# Editing a nanobody against a Treponema EAL domain protein

The starting design is a 124-residue nanobody with no reliably modelled position on its target, an EAL domain-containing protein from Treponema (the sequence here may be just one domain). All structures are computed, and every effect on binding comes from a calculated assessment of the interface rather than a measurement.

Target sequence: MNFDEILSGKNLYTVFQPIVSLETGDVFAYEALTRIDESVYIGSIKNLFKISEDASLSWQLEKKCIKSALKTARALGLKRKAASGIFNRHF

Starting nanobody: QVQLVESGGGLVQAGDSLRLACAASGIILANYNVGWFRQAPGKEREYIARIYAEDDEPYYADSVKGRYTISRDNAKNTAYLQMNSLKPEDTANYYCAARSKLVGYLGGEKSLYWGQGTQVTVSS

Co-folded model of the target and the binder:
């Protein structure tokens, strides 16, 4: 996989990990976790950010991660909390 | 049940063309990034082409660029790989894979599906 294809964000996807209340046992929020498609890239998303920083492109990669998270959240009916990586169900 | 079934492989001569198909059931392929991969005996799997759900600009590996074309027919729920100017080094087992870009939190939910493969053999 070439570097330009990786930085395009086309092979990123987002998983939402539930955050559970220790008091109630209920899910009250979700944390967005960005992944890169492991079929086409053997490194971690963390390593990708390190490589991007060395090439002065980390902001471009971060924007792609945020775009992926927002698109996935919209599809799942989740709303972002105050420019954070945390999402709630929309009621 | 989700299935990807490759077809269209076979034995051909150098310079020939083949068209591989990846027929999907249990998912709507238009919502997936679809990739083609190949593995020759004793070699690691090679990522050769991808068509994106959100972008109509395909990816091609340098080894196949200009010779292969990936496409998708949403009405048939099928992706295709047109392979032209085939060479003996293109001999491999060819696989399609589908990756969902809309994976939710629902842990255990599968987001990557693989086909079983179709053999392409190019004789000199």
């Amino acid at each position: 996989m070439n570097f330009d294809e990786i930085l395009s964000g086309k092979n990123l996807y987002t998983v939402f990990q539930p955050i559970v209340s220790l008091e109630t046992g209920d899910v009250f929020a979700y944390e967005a976790l960005t992944r890169i498609d492991e079929s086409v890239y053997i490194g971690s998303i963390k390593n990708l950010f390190k490589i991007s920083e060395d090439a002065s492109l980390s902001w471009q990669l971060e924007k792609k991660c945020i775009k992926s998270a927002l698109k996935t959240a919209r599809a799942l009916g989740l709303k972002r909390k105050a420019a954070s990586g945390i999402f709630n169900r929309h009621f | 049940q989700v299935q990807l079934v490759e077809s269209g492989g076979g034995l051909v001569q150098a310079g020939d063309s083949l068209r591989l198909a990846c027929a999907a059931s249990g998912i709507i392929l238009a919502n997936y990034n679809v990739g083609w991969f190949r593995q020759a005996p004793g070699k690691e799997r090679e990522y050769i082409a991808r068509i994106y759900a959100e972008d109509d600009e395909p990816y091609y590996a340098d080894s196949v660029k200009g010779r292969y074309t990936i496409s998708r027919d949403n009405a048939k729920n099928t992706a295709y790989l047109q392979m032209n100017s085939l060479k003996p080094e293109d001999t491999a087992n060819y696989y399609c894979a589908a990756r969902s870009k809309l994976v939710g939190y629902l842990g255990g939910e599968k987001s990557l599906y693989w086909g079983q493969g179709t053999q392409v053999t190019v004789s000199s």

Numbering runs sequentially along each chain, not by an antibody scheme. Each step edits the best nanobody so far, called the current lead.

## 1. What does R50Y do?

Prediction: R50Y is predicted to impair binding and is dropped. It replaces a flexible, positively charged arginine in the binder's CDR2 loop with a neutral aromatic side chain. The charge may matter, but neither version can be placed well enough to identify a lost contact.

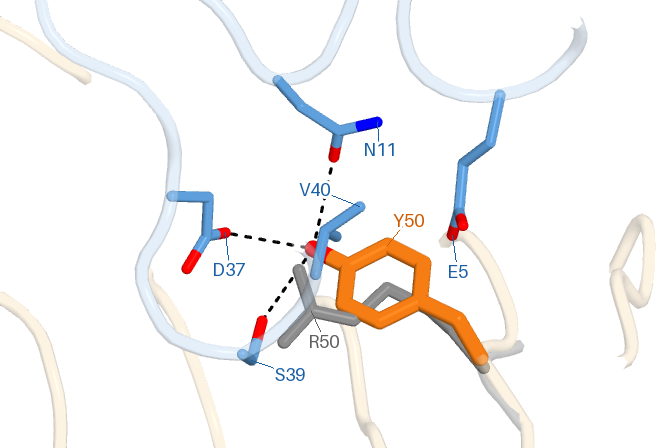
R50Y, with the old binder laid onto the new pose, shows the old side chain in gray, the new in orange, and target residues including Asn11, Asp37 and Ser39 in blue. Dashes in these pictures mark polar contacts in a single prediction; some don't hold up in repeat predictions, and the text doesn't count them.

## 2. How does L112F fare?

Prediction: L112F is predicted to be neutral, so Leu112 stays. This CDR3 side chain becomes larger and aromatic while remaining hydrophobic. The nanobody's placement is uncertain both before and after.

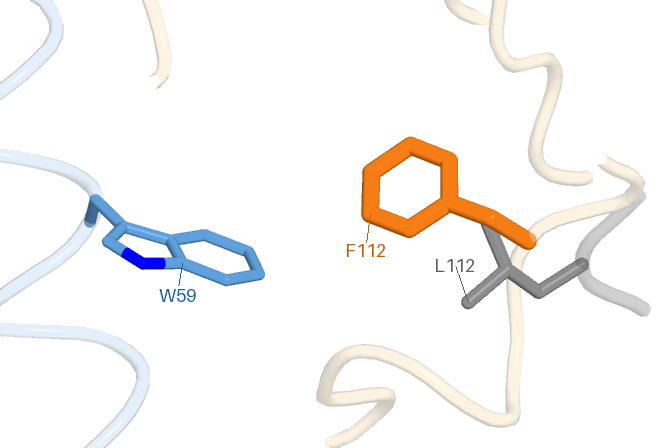
L112F is shown with target Trp59, the old binder overlaid on the new pose.

## 3. What follows from Y52T?

Prediction: With Y52T, predicted binding is weaker, and the current lead keeps Tyr52. Threonine retains a hydroxyl but gives up the ring and its reach. The ring may be useful in CDR2, though there is no dependable pose to show how.

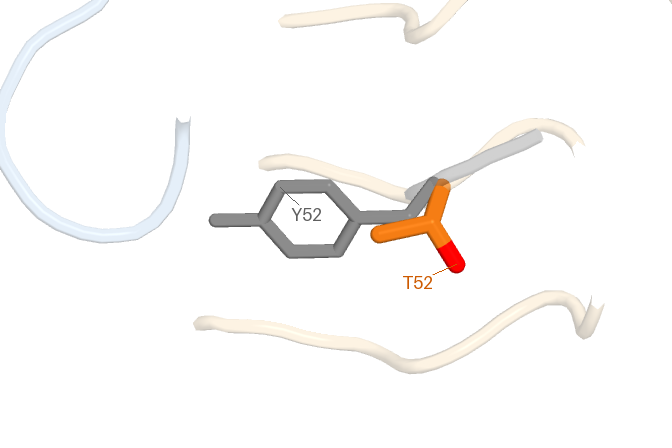
Y52T is shown with the old binder overlaid on the new pose and no target residue close enough to draw.

## 4. What is the effect of G108E?

Prediction: G108E is predicted to improve binding and joins the current lead. The nanobody now has a pose that can be interpreted, yet the new CDR3 glutamate makes no consistent contact with the target. Contacts therefore do not explain the gain. Replacing a flexible glycine may restrict the shapes the loop can take.

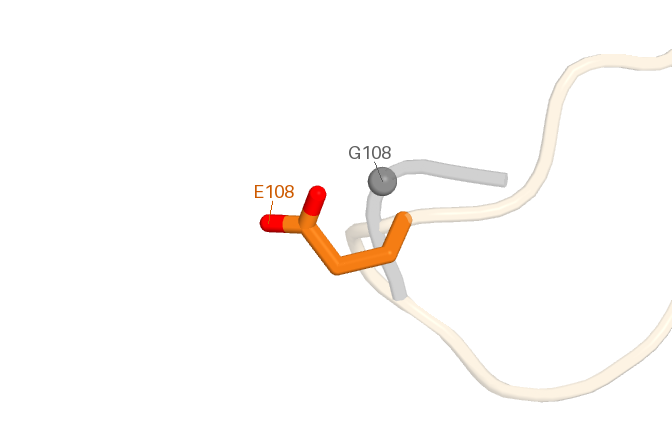
G108E is shown with no target residue near enough to draw.

## 5. Does L102Y make a difference?

Prediction: L102Y is predicted to be tolerated, without a clear gain, and is not kept. In CDR3, Leu102 grazes target Ala75, while the tyrosine brushes target Lys71 and Thr72. Elsewhere, binder Tyr105 loses its packing against target Leu78, and binder Leu112 against target Ser39. The larger ring seems to trade one marginal position for another.

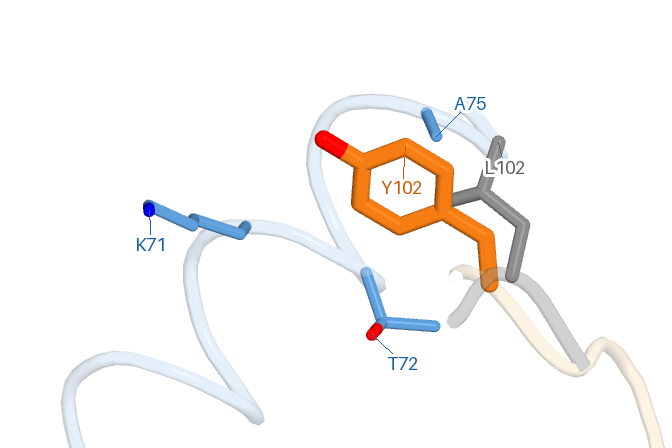
L102Y appears beside target Lys71, Thr72 and Ala75.

## 6. What do Y105A and K110P do together?

Prediction: The Y105A and K110P variant is predicted to bind more tightly and becomes the current lead. Binder Tyr105 rests against target Phe16, Tyr30 and Leu78, contacts that alanine gives up. Further along CDR3, Lys110 has no lasting partner, whereas Pro110 settles against target Tyr13.

Binder Val103 also shifts from target Tyr13 and Val15 to the helix bearing Thr72, Ala75 and Leu76. Proline suits an aromatic face and stiffens a loop, which may support the rearrangement, but neither edit can be credited alone.

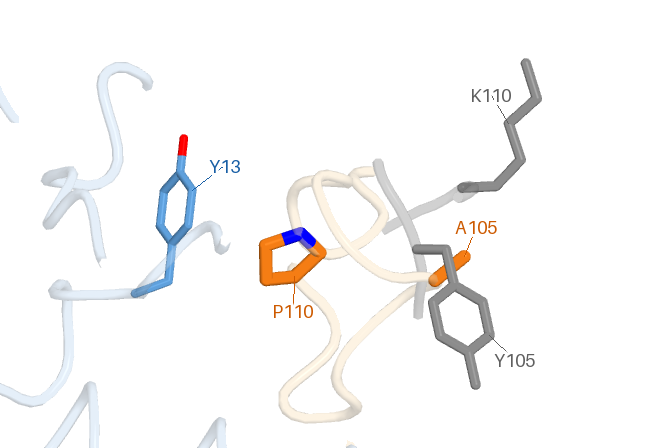
Y105A and K110P are shown with target Tyr13, the old binder overlaid on the new pose.

## 7. How do R50E, E54D and Y59E fare?

Prediction: Together, R50E, E54D and Y59E are predicted to be highly damaging and are discarded. In the current lead, Arg50 forms a salt bridge with target Asp37 and hydrogen bonds to target Asn11 and Ser39. Binder Tyr59 lies against target Glu5, and binder Glu54 only skims target Lys10.

The variant has no reliable pose. Placing negative charges near the target's Asp37 and Glu5 plausibly causes repulsion, though the edits' effects cannot be separated.

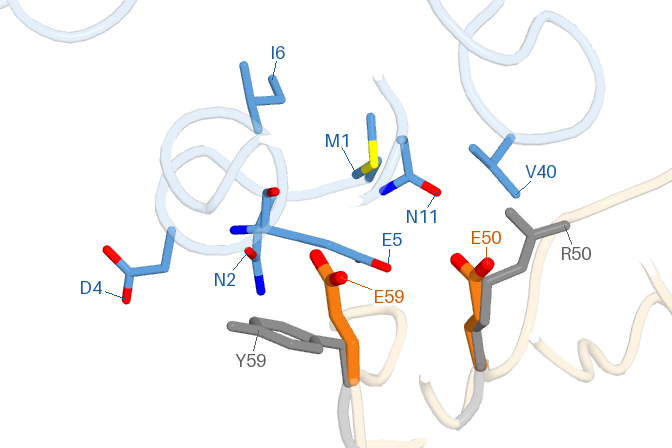
R50E and Y59E are laid onto the earlier pose, with target residues including Asp4, Glu5 and Asn11.

## 8. What does Y59Q do alone?

Prediction: Y59Q is predicted to impair binding severely, so Tyr59 stays. The CDR2 ring that lies against target Glu5 is removed, and the nanobody's placement becomes uncertain. Glutamine is uncharged, which suggests that losing the broad aromatic surface is costly even without added repulsion.

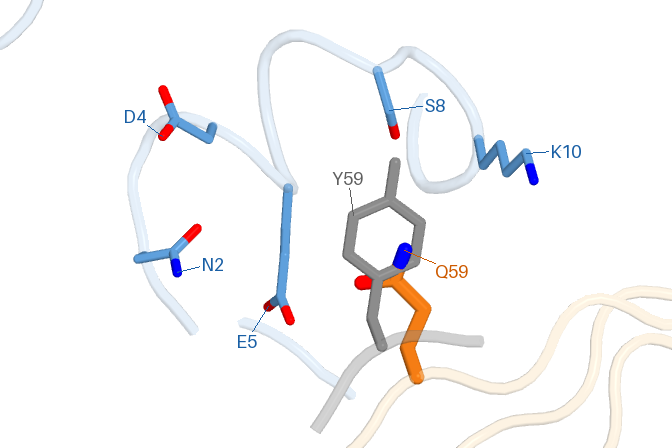
Y59Q appears with target Asn2, Asp4, Glu5, Ser8 and Lys10.

## 9. What comes of R50Y, R99I and L106Q?

Prediction: Predicted binding is far weaker with R50Y, R99I and L106Q, and none is kept. The current lead's Arg50 and Arg99 both form salt bridges with target Asp37, while its Leu106 nestles against target Phe16 and Tyr30. The variant cannot be placed with confidence. Removing positive charges from an acidic loop and bringing a polar amide to an aromatic patch could each contribute.

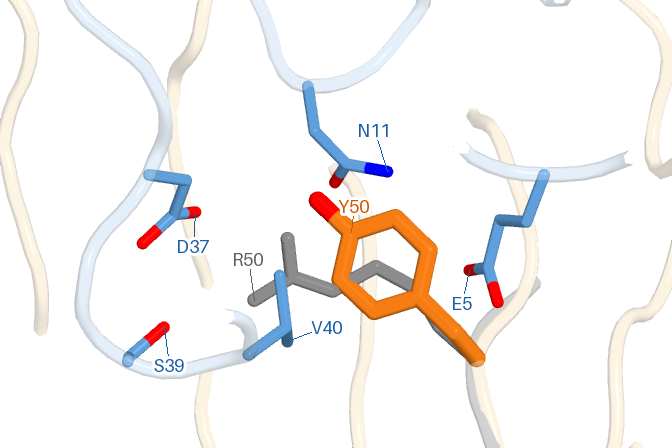
R50Y is laid onto the earlier pose, with target residues including Asn11, Asp37 and Ser39.

## 10. What about Y59N?

Prediction: Y59N is predicted to be strongly deleterious, leaving the current lead unchanged. As with glutamine, the ring's contact with target Glu5 gives way to an uncertain pose. Neither amide appears able to stand in for tyrosine against this target helix.

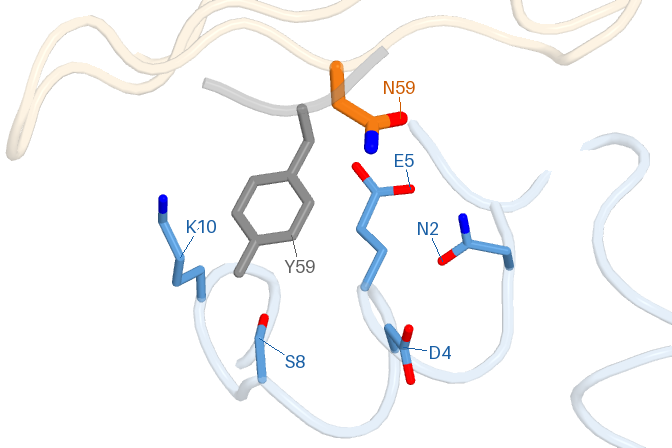
Y59N appears with target Asn2, Asp4, Glu5, Ser8 and Lys10.

## 11. How does V103P affect the design?

Prediction: V103P is predicted to be beneficial and is carried forward. Valine contacts target Thr72, Ala75 and Leu76, while proline keeps only Thr72. However, neighbouring binder Leu102 now sits against target Lys71 and Thr72, and binder Glu109 is no longer close to the like-charged target Glu38. Proline's constrained backbone may help by positioning the rest of CDR3.

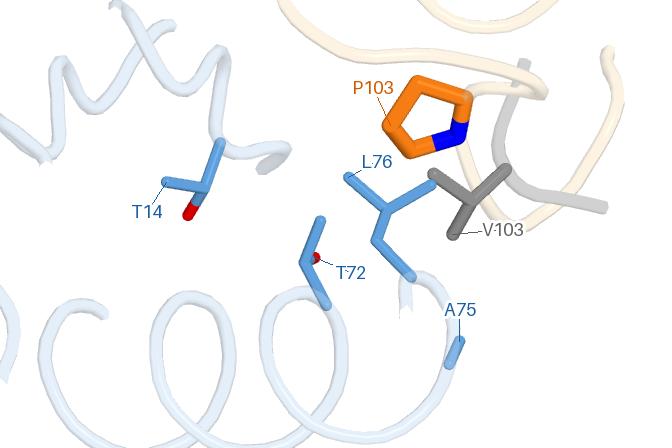
V103P is shown beside target Thr14, Thr72, Ala75 and Leu76.

## 12. What happens with Y59K and L112S?

Prediction: The Y59K and L112S variant is predicted to bind much more weakly and is set aside. Binder Lys59 still lies against target Glu5, but without a salt bridge. In CDR3, Ser112 loses leucine's faint contact with target Ser39.

The framework contacts shift too: binder Phe37 leaves target Val40, and binder Tyr47 loses target Met1 and its hydrogen bond to Glu5. New contacts, including a salt bridge from binder Arg50 to target Glu5, apparently do not compensate. This fits a need for the Tyr59 ring, although L112S may contribute.

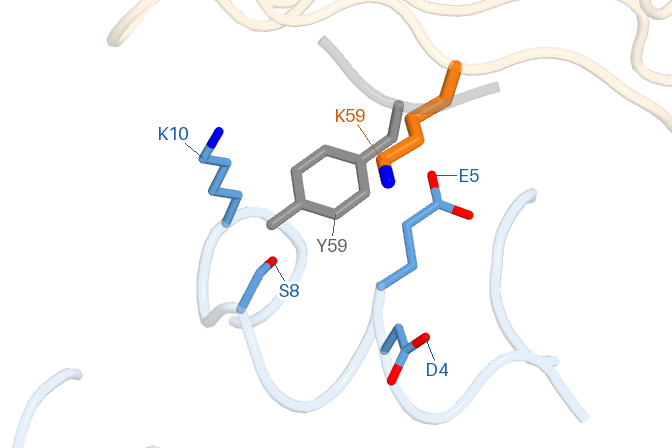
Y59K appears with target Asp4, Glu5, Ser8 and Lys10.

## 13. What does Y52F change?

Prediction: Y52F leaves predicted binding about the same and is not adopted at this step. Removing the hydroxyl costs hydrogen bonds to target Glu5 and Asn11, but the ring still contacts both, along with Lys10.

Elsewhere, binder Tyr60 gains a backbone hydrogen bond to target Asn2, and binder Arg99 a salt bridge with target Glu38, which the like-charged binder Glu109 also approaches. Taken with Y52T, this suggests that the ring matters more than the hydroxyl.

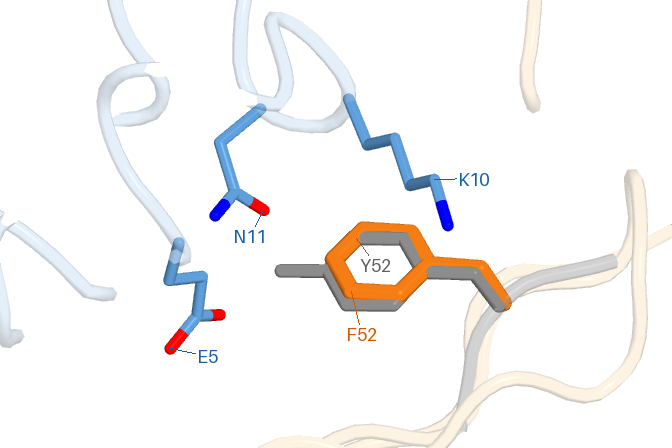
Y52F is shown with target Glu5, Lys10 and Asn11.

## 14. How do R99L, P103R and G107A fare?

Prediction: R99L, P103R and G107A are predicted to impair binding greatly and are dropped. In the current lead, Arg99 pairs with target Asp37, Pro103 meets target Thr72, and Gly107 makes a backbone-to-backbone hydrogen bond with target Phe16. No trustworthy pose remains after editing. Lost charge pairing, a looser loop or an added methyl crowding the target strand could be responsible.

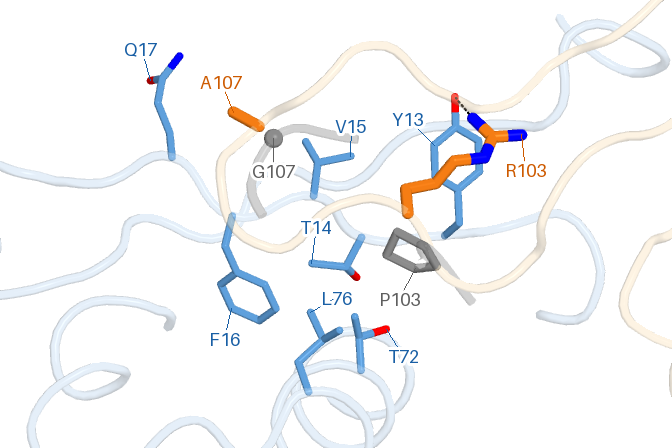
P103R and G107A appear with target residues including Val15, Phe16, Thr72 and Leu76.

## 15. What is the effect of P110F?

Prediction: P110F is predicted to be very damaging, so Pro110 remains. Phenylalanine keeps the contact with target Tyr13 and also reaches Thr72. But binder Leu102 loses target Lys71 and Thr72, and binder Glu109 no longer rests against Tyr13.

Binder Arg99 gains contacts with target Asp37 and Glu38, and binder Pro103 with target Leu76, apparently too little to compensate. The compact, rigid proline may hold its neighbours where a bulky ring cannot.

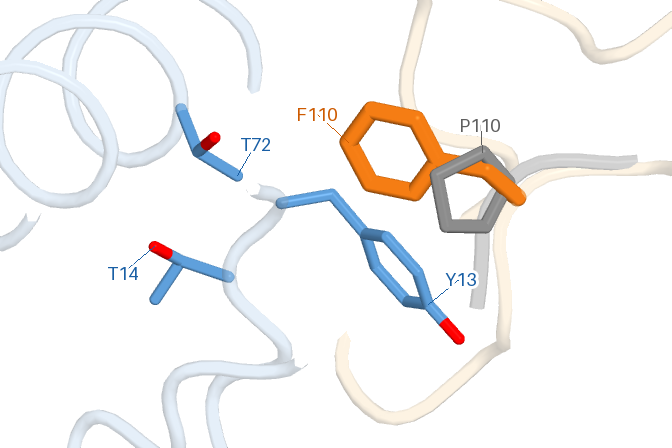
P110F is shown beside target Tyr13, Thr14 and Thr72.

## 16. What follows from R50M, D55S and R99S?

Prediction: With R50M, D55S and R99S, predicted binding is much weaker, and the current lead stands. The edits remove the arginines that pair with target Asp37, including Arg50's hydrogen bond to target Asn11, and the CDR2 aspartate that pairs with target Lys10. The pose becomes unreliable. These complementary charges probably help orient the nanobody, though their individual shares are unknown.

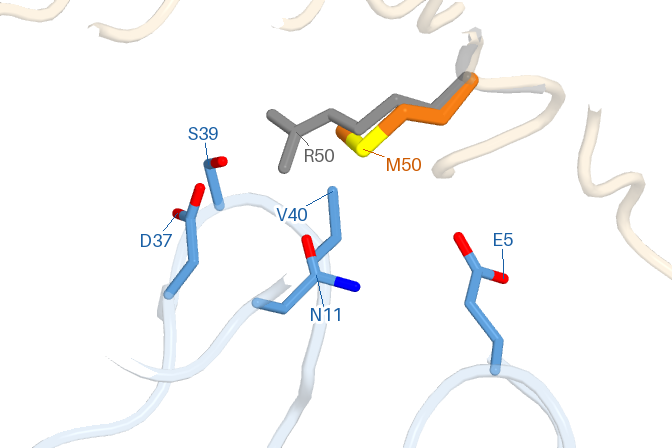
R50M is laid onto the earlier pose, with target residues including Asn11, Asp37 and Ser39.

## 17. What do Y52F, G104S and L106V do together?

Prediction: Y52F, G104S and L106V are predicted to be advantageous together, and all are kept. Binder Phe52 stays against target Lys10 and Asn11, giving up tyrosine's hydrogen bonds and its contact with Glu5. Binder Ser104, like the glycine, only grazes target Leu76. The shorter Val106 keeps target Tyr30 and Leu78 while exchanging Phe16 for Pro18.

Salt bridges form from binder Glu109 to target Arg35 and from binder Arg99 to target Glu38, and binder Tyr60 gains a backbone hydrogen bond to target Asn2. Since Y52F alone is predicted to be neutral, the gain probably involves the CDR3 edits or the combination.

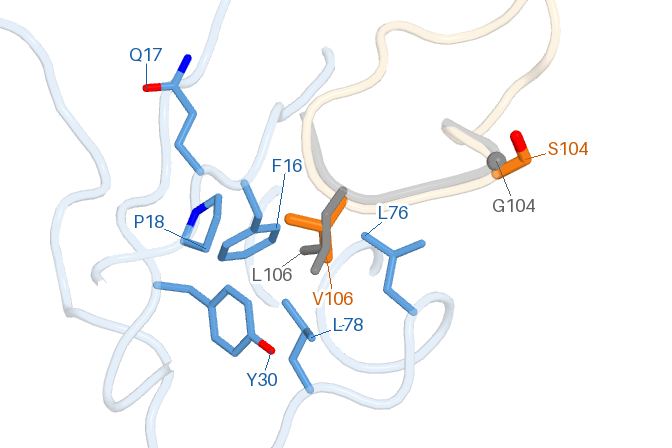
L106V and G104S appear with target residues including Phe16, Pro18, Tyr30, Leu76 and Leu78.

## The final design

The best design overall carries Y52F, V103P, G104S, Y105A, L106V, G108E and K110P. It is predicted to bind far more tightly than the starting nanobody, with moderate confidence in the modelled interface.

Final sequence: QVQLVESGGGLVQAGDSLRLACAASGIILANYNVGWFRQAPGKEREYIARIFAEDDEPYYADSVKGRYTISRDNAKNTAYLQMNSLKPEDTANYYCAARSKLPSAVGEEPSLYWGQGTQVTVSS

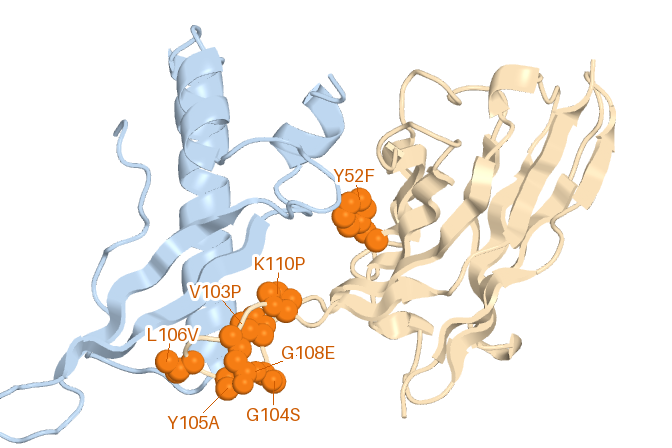
The whole final complex shows the target in pale blue and the binder in pale orange, with side chains that differ from the start as orange spheres.

## What this target wants from a binder

The predictions favor complementary charges at the target's loops. Binder Arg50 and Arg99 meet target Asp37, with Arg99 also reaching Glu38, while binder Asp55 and Glu57 meet target Lys10. They also favor aromatic rings near the target's N-terminus: tyrosine at binder position 59 against target Asp4 and Glu5, and tyrosine or phenylalanine at 52 against target Lys10 and Asn11. The binder's framework adds Phe37 and Tyr47 around target Val40.

In CDR3, the predictions favor compact side chains and a constrained backbone. Binder Pro110 sits on target Tyr13, binder Leu102 and Pro103 meet the helix at target Thr72, and binder Val106 occupies the hydrophobic patch of target Pro18, Tyr30 and Leu78. Binder Gly107 bonds to the backbone of target Phe16, and binder Glu109 engages target Tyr13 and Arg35.

The predictions argue against polar or charged replacements for binder Tyr59, threonine at 52, a bulky ring at 110, and stripping away the arginines that face the acidic loop. They also favor judging an edit by the whole interface, since a side chain can gain contacts while its neighbours lose theirs.